Engineer: The site on this cupin 2 conserved barrel domain-containing protein from Dictyobacter alpinus mixes greasy strand residues with acidic and basic side chains. An antibody Fv has to cover the former while finding partners for the charges.

Target: MVEELKASDQSEAQLPHYMTLSDALALAQFEDTKPHVQLISEKDDVRVVLFSFKAGQRLRDHHTSHCIIVQSVQGDLVFSTSDCTARLRPGMVLQLDAHVVHGVVAQTDAIMLLMML

Starting Fv: VH: EVQLQQSGPELVKPGASVKISCKASGYDFDVLIIHWVKQSHGKSLEWVGYTVSNSPKKGYNQKFKSKATLTLDNSSRTAYMELRSLTSEDSAVYYCVRDPFGLPGYPLAYWGQGTTLTVSS VL: DIKMTQSPSSMYASLGERVTITCKASQGIRNRVSWFQQKPGKSPKTLIYRASNLADGVPSRFSGSGSGQDYSLTISSLEYEDMGIYYCLQYDSKPYTFGAGTKLELK

Folding the sequences together gives this model.
């Protein structure tokens, strides 16, 4: 029977080398003048990136050399390409081919995860 | 266009400390990943370590962990390497090198001009 | 630490000659290899990343190949501007490590 940890115990996750674990909501930090961008994990050429937007902030049009997967963790965003505009709400998953120019505008305060594969 | 501009040459005495700066220009998701490389005697290259803006993520070559402190100020887009307890073995050219954030798997892509450190009594 | 054994340490070659420089890693490095060129008094310049990808602005006479532990940089037809020192780098595991360099001189 596993003994319950007491509330005052602070266990630091001692993860094996093949595993990382991040709490996106706890890591989120907002800036007044621009989106906050942080690399939260990188392994084997995969980058996991966390964006924190105040409402109205935007990610400038850009592309990457990699396929990306994008997800709203919290809040609403508008994702755009030259041909398309898509609303990105929590729970929606967007995949984009490499080299496609895209932009993002936050409709609310938002936390967005972007994975470069 | 990404460019790195390093601080100028340093002539210092043994036992002192020095702080070399590396200012980045150009856009890359507003995230800087900066590596540092030591070149001894105009040939031998050694990776010192790296820093990442907006992240506690950094790493050192164990050889340099007691010698170097790597920091990054994202607001000024400037990386720093402080070298302490200098000896003649620290005399070298030091490069900062940009790892382009939007291009994973290409870590030492763009090199600064180098900073020559001479430690002389 | 992964050791990168670079060969040769120096060589002479004629204009128009095909030149090959090799690096052998002490373990498999999954193509995480870059090649650099350094001319006298200059910073290194990246030629190749991920074993075979040509960096932007690098002439097509440069190419990289290899897998596992064995990697090569080839210059298909040597030009005057190609003189300098060439280095390989593994970045499969930290600390990242360089080869000792190959000095390429005109015959």
């Amino acid at each position: 029977m596993v003994e319950e940890l007491k509330a005052s115990d602070q266990s630091e996750a001692q993860l094996p080398h093949y595993m990382t674990l991040s709490d996106a909501l706890a890591l989120a930090q907002f800036e007044d003048t621009k989106p906050h961008v942080q690399l939260i994990s990188e392994k084997d050429d995969v980058r996991v990136v966390l964006f924190s937007f105040k409402a109205g902030q935007r990610l400038r049009d850009h592309h990457t050399s990699h396929c990306i997967i994008v997800q709203s963790v919290q809040g609403d965003l508008v994702f755009s390409t030259s041909d398309c505009t898509a609303r990105l709400r929590p729970g929606m998953v967007l995949q984009l081919d490499a080299h496609v120019v895209h932009g993002v505008v936050a409709q609310t305060d938002a936390i967005m995860l972007l994975m470069m594969l | 266009e990404v460019q790195l501009q390093q601080s100028g040459p340093e002539l210092v005495k043994p036992g002192a400390s020095v702080k070399i700066s590396c200012k980045a220009s150009g856009y890359d998701f507003d995230v800087l990943i900066i590596h540092w490389v030591k070149q001894s005697h105009g040939k031998s290259l050694e990776w010192v370590g790296y820093t990442v803006s907006n992240s506690p993520k950094k790493g050192y070559n164990q050889k340099f962990k007691s010698k170097a402190t790597l920091t990054l100020d994202n607001s000024s887009r400037t990386a720093y390497m402080e070298l302490r307890s200098l000896t003649s073995e620290d005399s070298a050219v030091y490069y900062c090198v940009r790892d382009p954030f939007g291009l994973p798997g290409y870590p030492l892509a763009y090199w600064g001009q180098g900073t020559t450190l001479t430690v002389s009594s | 630490d992964i050791k990168m054994t670079q060969s040769p340490s120096s060589m002479y070659a004629s204009l128009g000659e095909r030149v090959t420089i090799t690096c052998k890693a002490s373990q498999g490095i999954r193509n995480r290899v870059s090649w650099f060129q350094q001319k006298p008094g200059k910073s290194p310049k990246t030629l190749i990343y991920r074993a075979s990808n040509l960096a932007d602005g690098v002439p097509s006479r440069f190419s990289g190949s290899g897998s596992g532990q064995d990697y090569s940089l080839t210059i298909s037809s040597l030009e005057y501007e190609d003189m300098g020192i060439y280095y390989c780098l593994q970045y499969d595991s930290k600390p990242y490590t360089f080869g000792a360099g190959t000095k390429l001189e005109l015959k």

Analyst: All the complexes are models, so the structures and binding outcomes are predictions, not measurements. H: and L: mark the antibody's heavy and light chains, each numbered sequentially. Unprefixed residues are the target's.

Engineer: Tighter or looser binding after H: asparagine 54 to tyrosine and H: proline 104 to threonine?

Analyst: Far looser, by prediction, with no reliable pose. In the starting design, H:Asn54 in CDR-H2 lies against His36 and hydrogen-bonds to the Val37 backbone. H:Pro104 in CDR-H3 nestles among Asp45, Arg47, His66 and Met116. Either change could spoil a close fit.

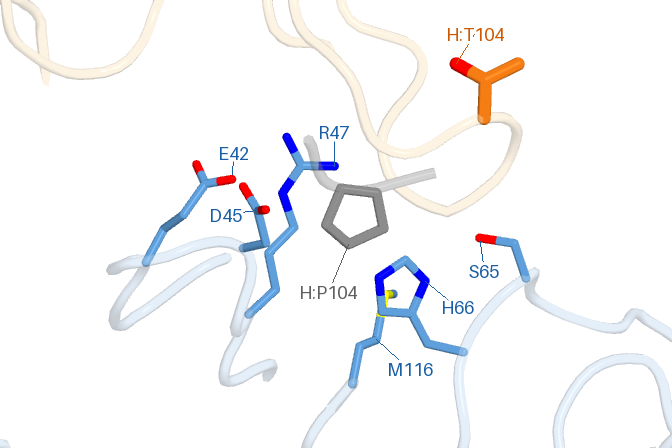
H: proline 104 to threonine, overlaid on the earlier pose near Asp45, Arg47, His66 and Met116, with the old side chain gray, the new orange and the target blue. The close-ups each come from a single predicted structure, whose polar contacts are dashed; a bond that most other predictions lack is treated as absent in the text.

Engineer: If we introduce H: phenylalanine 29 to methionine, H: valine 52 to isoleucine, H: leucine 103 to aspartate and H: leucine 108 to phenylalanine, should we expect improvement?

Analyst: Yes, improvement is expected, and this becomes the parent sequence. H:Asp103 adds a hydrogen bond to Ser65, which leucine only leaned against. H:Met29 in CDR-H1 keeps His62 but gives up Phe51, Leu59 and Thr64. H:Ile52 still meets Leu39, and H:108 makes no lasting contact either way. The new bond may help, but no change is isolated.

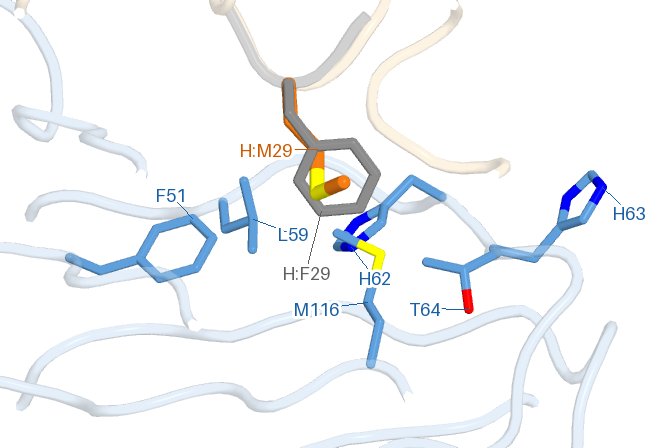
H: phenylalanine 29 to methionine, near Phe51, Leu59, His62 and Thr64.

Engineer: Does combining H: isoleucine 52 to phenylalanine, H: aspartate 103 to leucine, H: proline 104 to arginine and L: aspartate 92 to tyrosine sacrifice binding strength?

Analyst: Yes, predicted strength falls sharply, and the pose becomes uncertain. Leucine cannot make the side-chain bond to Ser65, phenylalanine adds bulk by Leu39, and arginine would bring positive charge near Arg47. L:Asp92 has no steady contact to lose. The culprit is unclear.

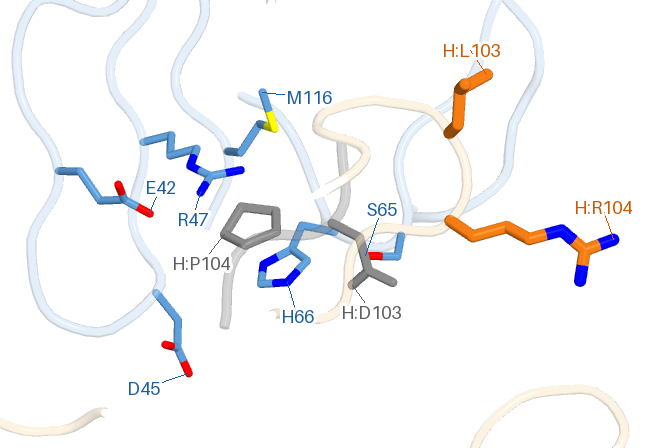
H: proline 104 to arginine and H: aspartate 103 to leucine, overlaid on the earlier pose near Arg47, Ser65 and His66.

Engineer: Tighter or looser after H: tyrosine 27 to histidine, H: aspartate 30 to phenylalanine, H: asparagine 54 to isoleucine and H: glycine 105 to serine?

Analyst: Much looser in the model, without a trustworthy pose. The changes remove the side chains that bridge to Lys34 from H:30 and bond to Val37 from H:54, and alter those beside Arg60 and Asp45. Losing polar partners plausibly contributes.

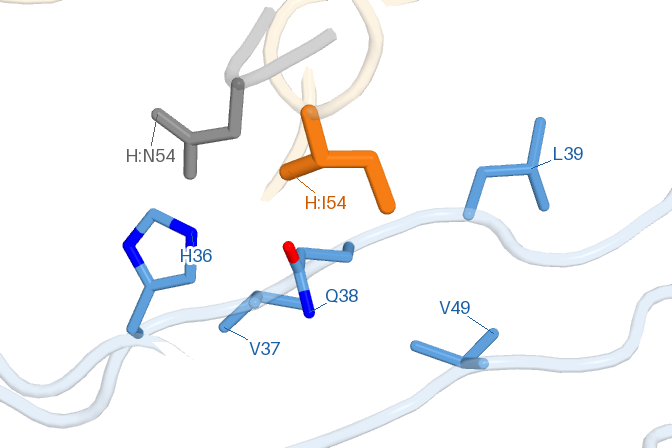
H: asparagine 54 to isoleucine, near His36, Val37 and Gln38.

Engineer: Should we expect improvement from H: isoleucine 33 to glutamate, H: phenylalanine 101 to lysine, L: arginine 30 to asparagine and L: arginine 32 to histidine?

Analyst: No, expect no meaningful change, though the pose shifts. H:Lys101 abandons phenylalanine's contacts with Leu39, Arg47, Val49 and Met116. The light-chain salt bridges to Asp44 and Asp45 go, with H:His32's place in the heavy chain untouched and L:His32 hydrogen-bonding to Asp45. H:Glu33 bridges to Arg47, despite nearby Glu42, and H:Tyr27 bonds to the Arg60 backbone. These gains may offset the losses. The parent sequence stays.

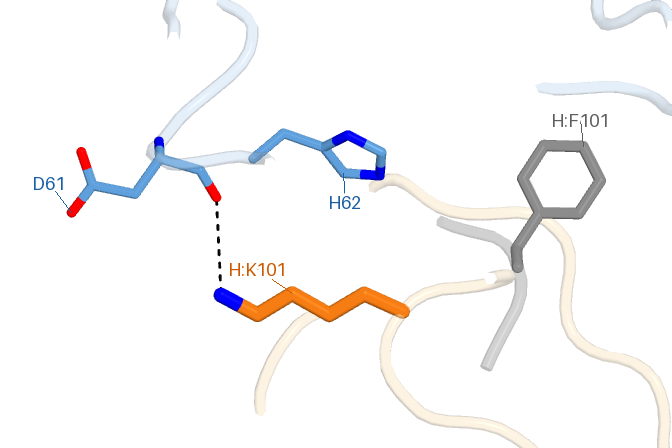
H: phenylalanine 101 to lysine near Asp61 and His62, with the old binder overlaid on the new pose.

Engineer: Does L: valine 33 to leucine sacrifice strength?

Analyst: No, predicted strength is preserved, without a gain. Neither side chain at this CDR-L1 position steadily touches the target, so the change is left behind.

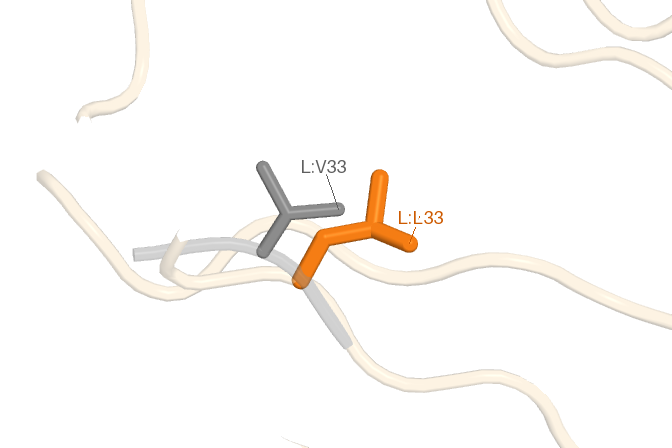
L: valine 33 to leucine, with no target residue close enough to draw.

Engineer: Tighter or looser after H: asparagine 54 to tryptophan?

Analyst: Far looser, the prediction says, and no dependable pose remains. This change alone is enough. A bulky indole probably cannot reproduce the small amide's fit against His36 and its bond to the Val37 backbone.

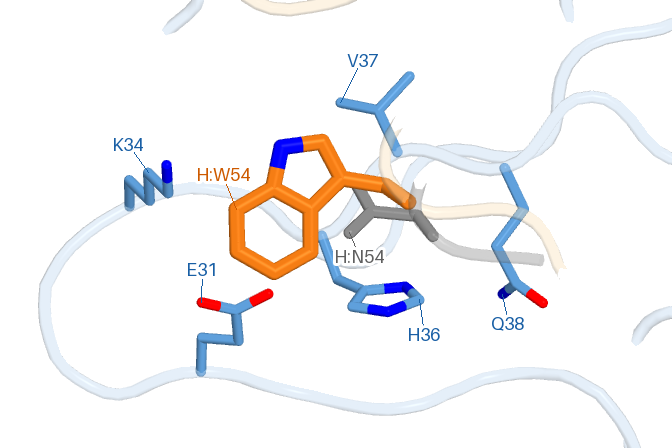
H: asparagine 54 to tryptophan, near Lys34, His36 and Val37.

Engineer: If we introduce H: tyrosine 27 to asparagine and H: proline 100 to tyrosine, should the binder improve?

Analyst: Yes, improvement is expected, and both enter the parent sequence. Locally, contacts are lost: H:Asn27 leaves Arg60, and H:Tyr100 only grazes Arg47, without proline's backbone bond. But H:Asp28 now bridges to Arg60, and H:Met29 moves from His62 to Pro35 and Leu59, while H:Asp30 releases Lys34. That rearrangement of CDR-H1 may be the benefit.

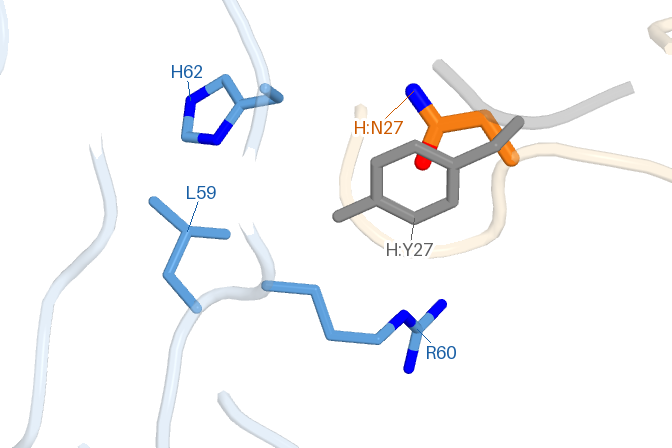
H: tyrosine 27 to asparagine, near Leu59, Arg60 and His62.

Engineer: Do H: proline 56 to threonine, H: aspartate 99 to glycine, H: aspartate 103 to glycine and L: arginine 32 to lysine sacrifice strength?

Analyst: Yes, the predicted loss is large, with no convincing pose. Glycines remove the H:Asp99 bridge to Arg47 and the H:Asp103 bonds to Ser65 and His66, and may loosen CDR-H3. Lysine retains the charge facing Asp45, and H:Pro56 has no steady contact, so the glycines are the likelier suspects.

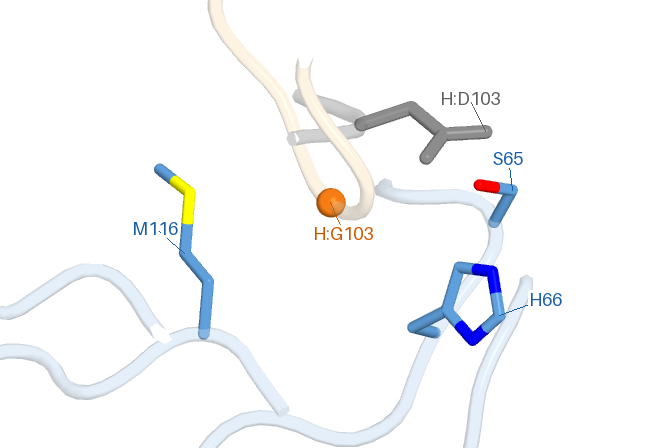
H: aspartate 103 to glycine, near Ser65, His66 and Met116.

Engineer: Tighter or looser after H: aspartate 103 to threonine?

Analyst: Neither, really, in the model, so aspartate stays. Threonine still touches and hydrogen-bonds to Ser65, although the His66 bond and the H:Asp28 bridge to Arg60 disappear. A small polar side chain seems sufficient here, even uncharged.

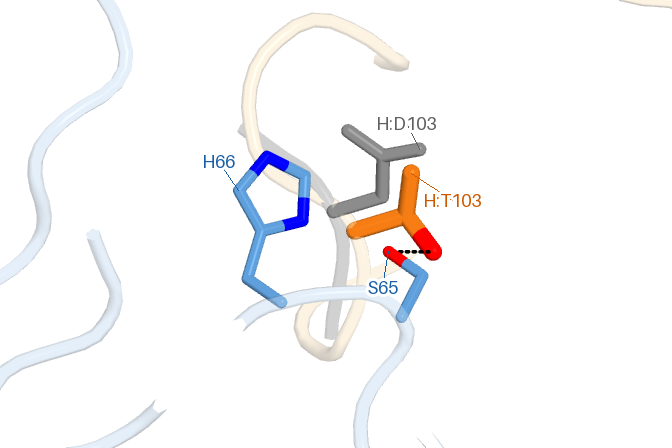
H: aspartate 103 to threonine, near Ser65 and His66.

Engineer: Should we expect improvement from H: methionine 29 to phenylalanine, H: tyrosine 100 to histidine, H: proline 104 to alanine and L: arginine 50 to glycine?

Analyst: No, expect a steep decline and an unresolved pose. In the parent sequence, H:Tyr100 and L:Arg50 only brush the target, whereas H:Met29 rests on Pro35, Leu59 and Arg60, and H:Pro104 on Asp45, Arg47 and His66. Losing proline's rigid ring may matter, but it never changes alone.

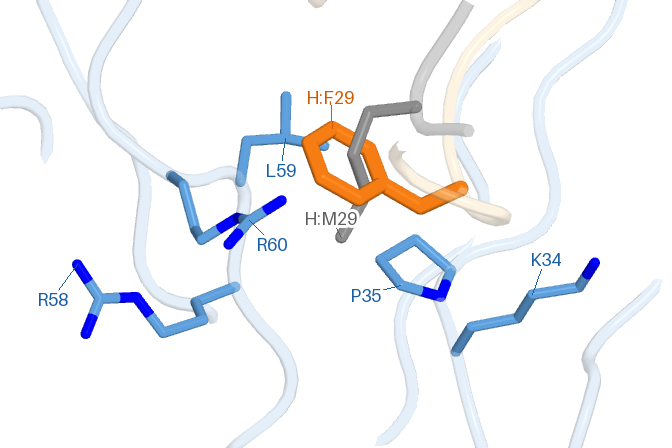
H: methionine 29 to phenylalanine, near Pro35, Leu59 and Arg60.

Engineer: Do H: aspartate 28 to tryptophan, H: lysine 57 to tyrosine, H: tyrosine 100 to glutamate and L: arginine 32 to lysine sacrifice strength?

Analyst: Yes, predicted strength drops. H:Trp28 lies against Lys34, losing the backbone bond to it and the bridge to Arg60. L:Lys32 keeps the Asp45 bridge, H:Glu100 scarcely reaches Arg47, and H:57 stays off the target. H:28 shows the clearest loss, though it may not be the cause.

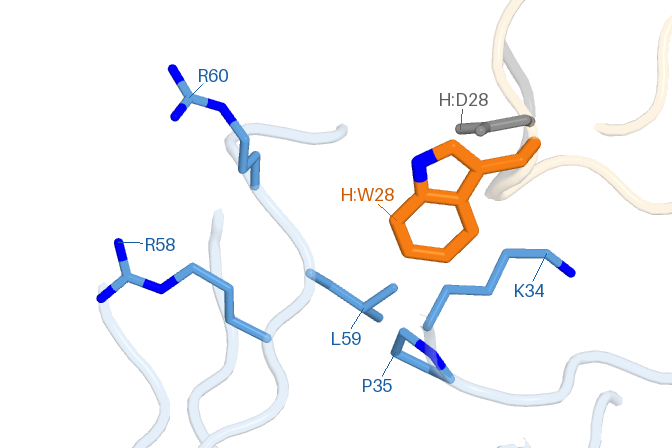
H: aspartate 28 to tryptophan, near Lys34 and Arg60.

Engineer: Tighter or looser after H: methionine 29 to leucine and L: lysine 94 to tyrosine?

Analyst: Looser, by prediction. H:Leu29 keeps Pro35 and Leu59 but misses Arg60, and H:Asp28 switches its bridge from Arg60 to Lys34. Methionine's longer, flexible chain may fit better, although an indirect effect from L:94, which has no steady contact, remains possible.

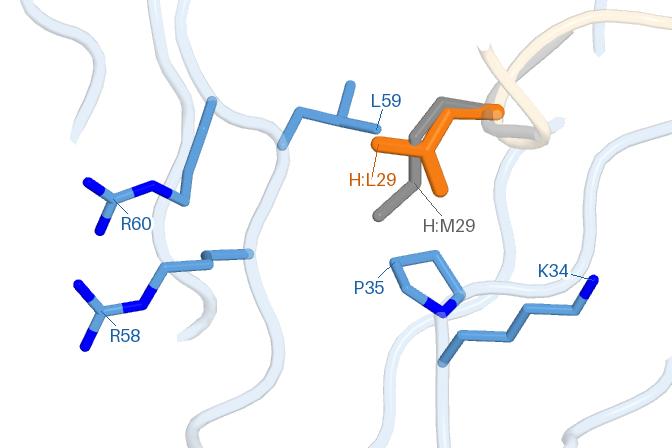
H: methionine 29 to leucine, near Pro35, Leu59 and Arg60.

Engineer: If we introduce H: asparagine 27 to tyrosine, should the binder improve?

Analyst: No, expect no meaningful change, so asparagine stays. Tyrosine gains hydrogen bonds to His62 and the Arg60 backbone, but extra contacts need not pay. This suggests that the earlier paired gain owed more to H:100.

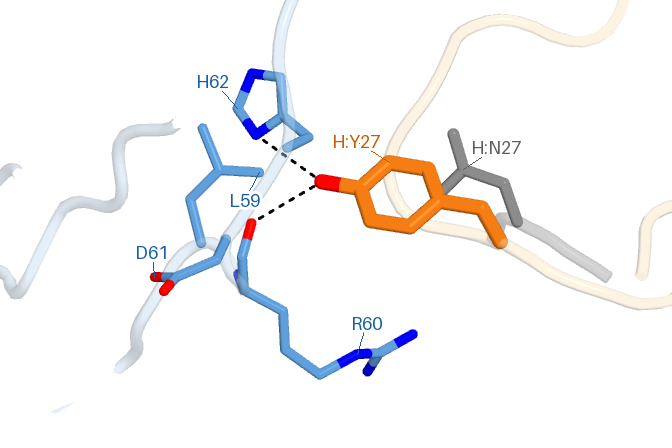
H: asparagine 27 to tyrosine, near Arg60 and His62.

Engineer: Does H: tyrosine 100 to serine sacrifice strength?

Analyst: No, predicted strength improves, and serine joins the parent sequence. Both residues merely skim Arg47. H:Asp103 loses its His66 bond, and H:Pro104 regains Met116, but that contact also returns in variants that do not improve. The contacts leave this gain unexplained.

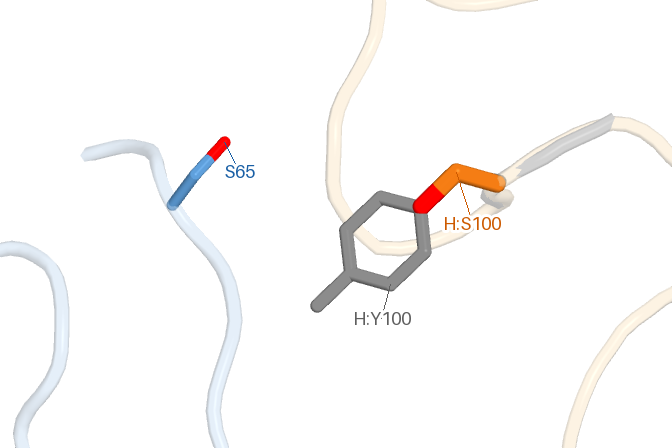
H: tyrosine 100 to serine, with Ser65 nearby.

Engineer: Tighter or looser after H: asparagine 54 to glutamine?

Analyst: Looser in the model, so asparagine stays. Glutamine touches and hydrogen-bonds to His36 but loses the Val37 backbone bond. An extra methylene apparently misplaces the amide.

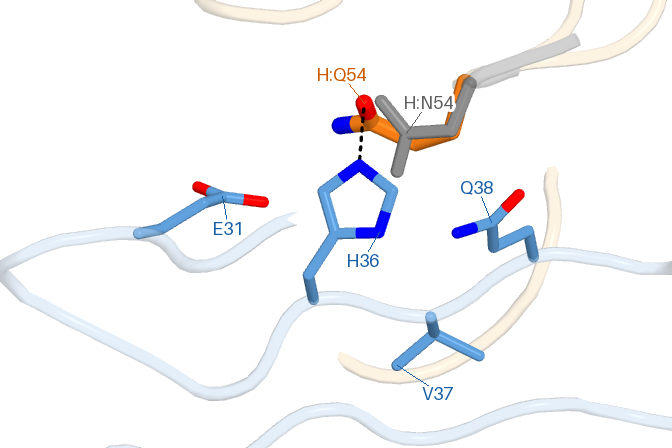
H: asparagine 54 to glutamine, near His36 and Val37.

Engineer: Which design comes out best?

Analyst: The one carrying H:Asn27, H:Met29, H:Ile52, H:Ser100, H:Asp103 and H:Phe108. It is predicted to bind far better than the start, with a confidently modelled interface.

Its sequence: VH: EVQLQQSGPELVKPGASVKISCKASGNDMDVLIIHWVKQSHGKSLEWVGYTISNSPKKGYNQKFKSKATLTLDNSSRTAYMELRSLTSEDSAVYYCVRDSFGDPGYPFAYWGQGTTLTVSS VL: DIKMTQSPSSMYASLGERVTITCKASQGIRNRVSWFQQKPGKSPKTLIYRASNLADGVPSRFSGSGSGQDYSLTISSLEYEDMGIYYCLQYDSKPYTFGAGTKLELK

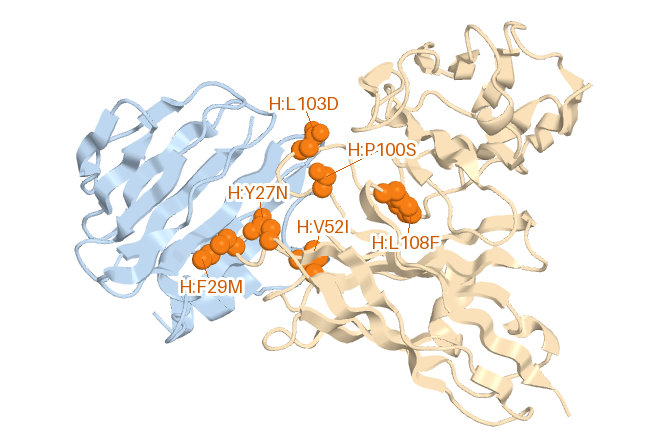
The whole final complex, target pale blue and binder pale orange, with changed side chains as orange spheres.

Engineer: What does this target want from a binder?

Analyst: The predictions favor asparagine at H:54, bonded to the Val37 backbone, and a small polar residue at H:103, joining H:Gly102 in holding Ser65. They favor serine over tyrosine at H:100.

In the best model, H:Met29 covers Pro35, Leu59 and Arg60, H:Val31 covers Val37 through Leu39, and H:Phe101 and H:Pro104 flank Arg47 and Met116. Charges are paired: H:Asp28 with Arg60, H:Asp99 with Arg47, L:Arg30 with Asp44 and L:Arg32 with Asp45. Not all of this is indispensable, since a shifted pose does about as well without H:Phe101 or those light-chain arginines.

The predictions argue against longer or bulkier residues at H:54. They also suggest caution over replacing H:Pro104 or stripping the CDR-H3 aspartates, though that evidence comes only from combined changes.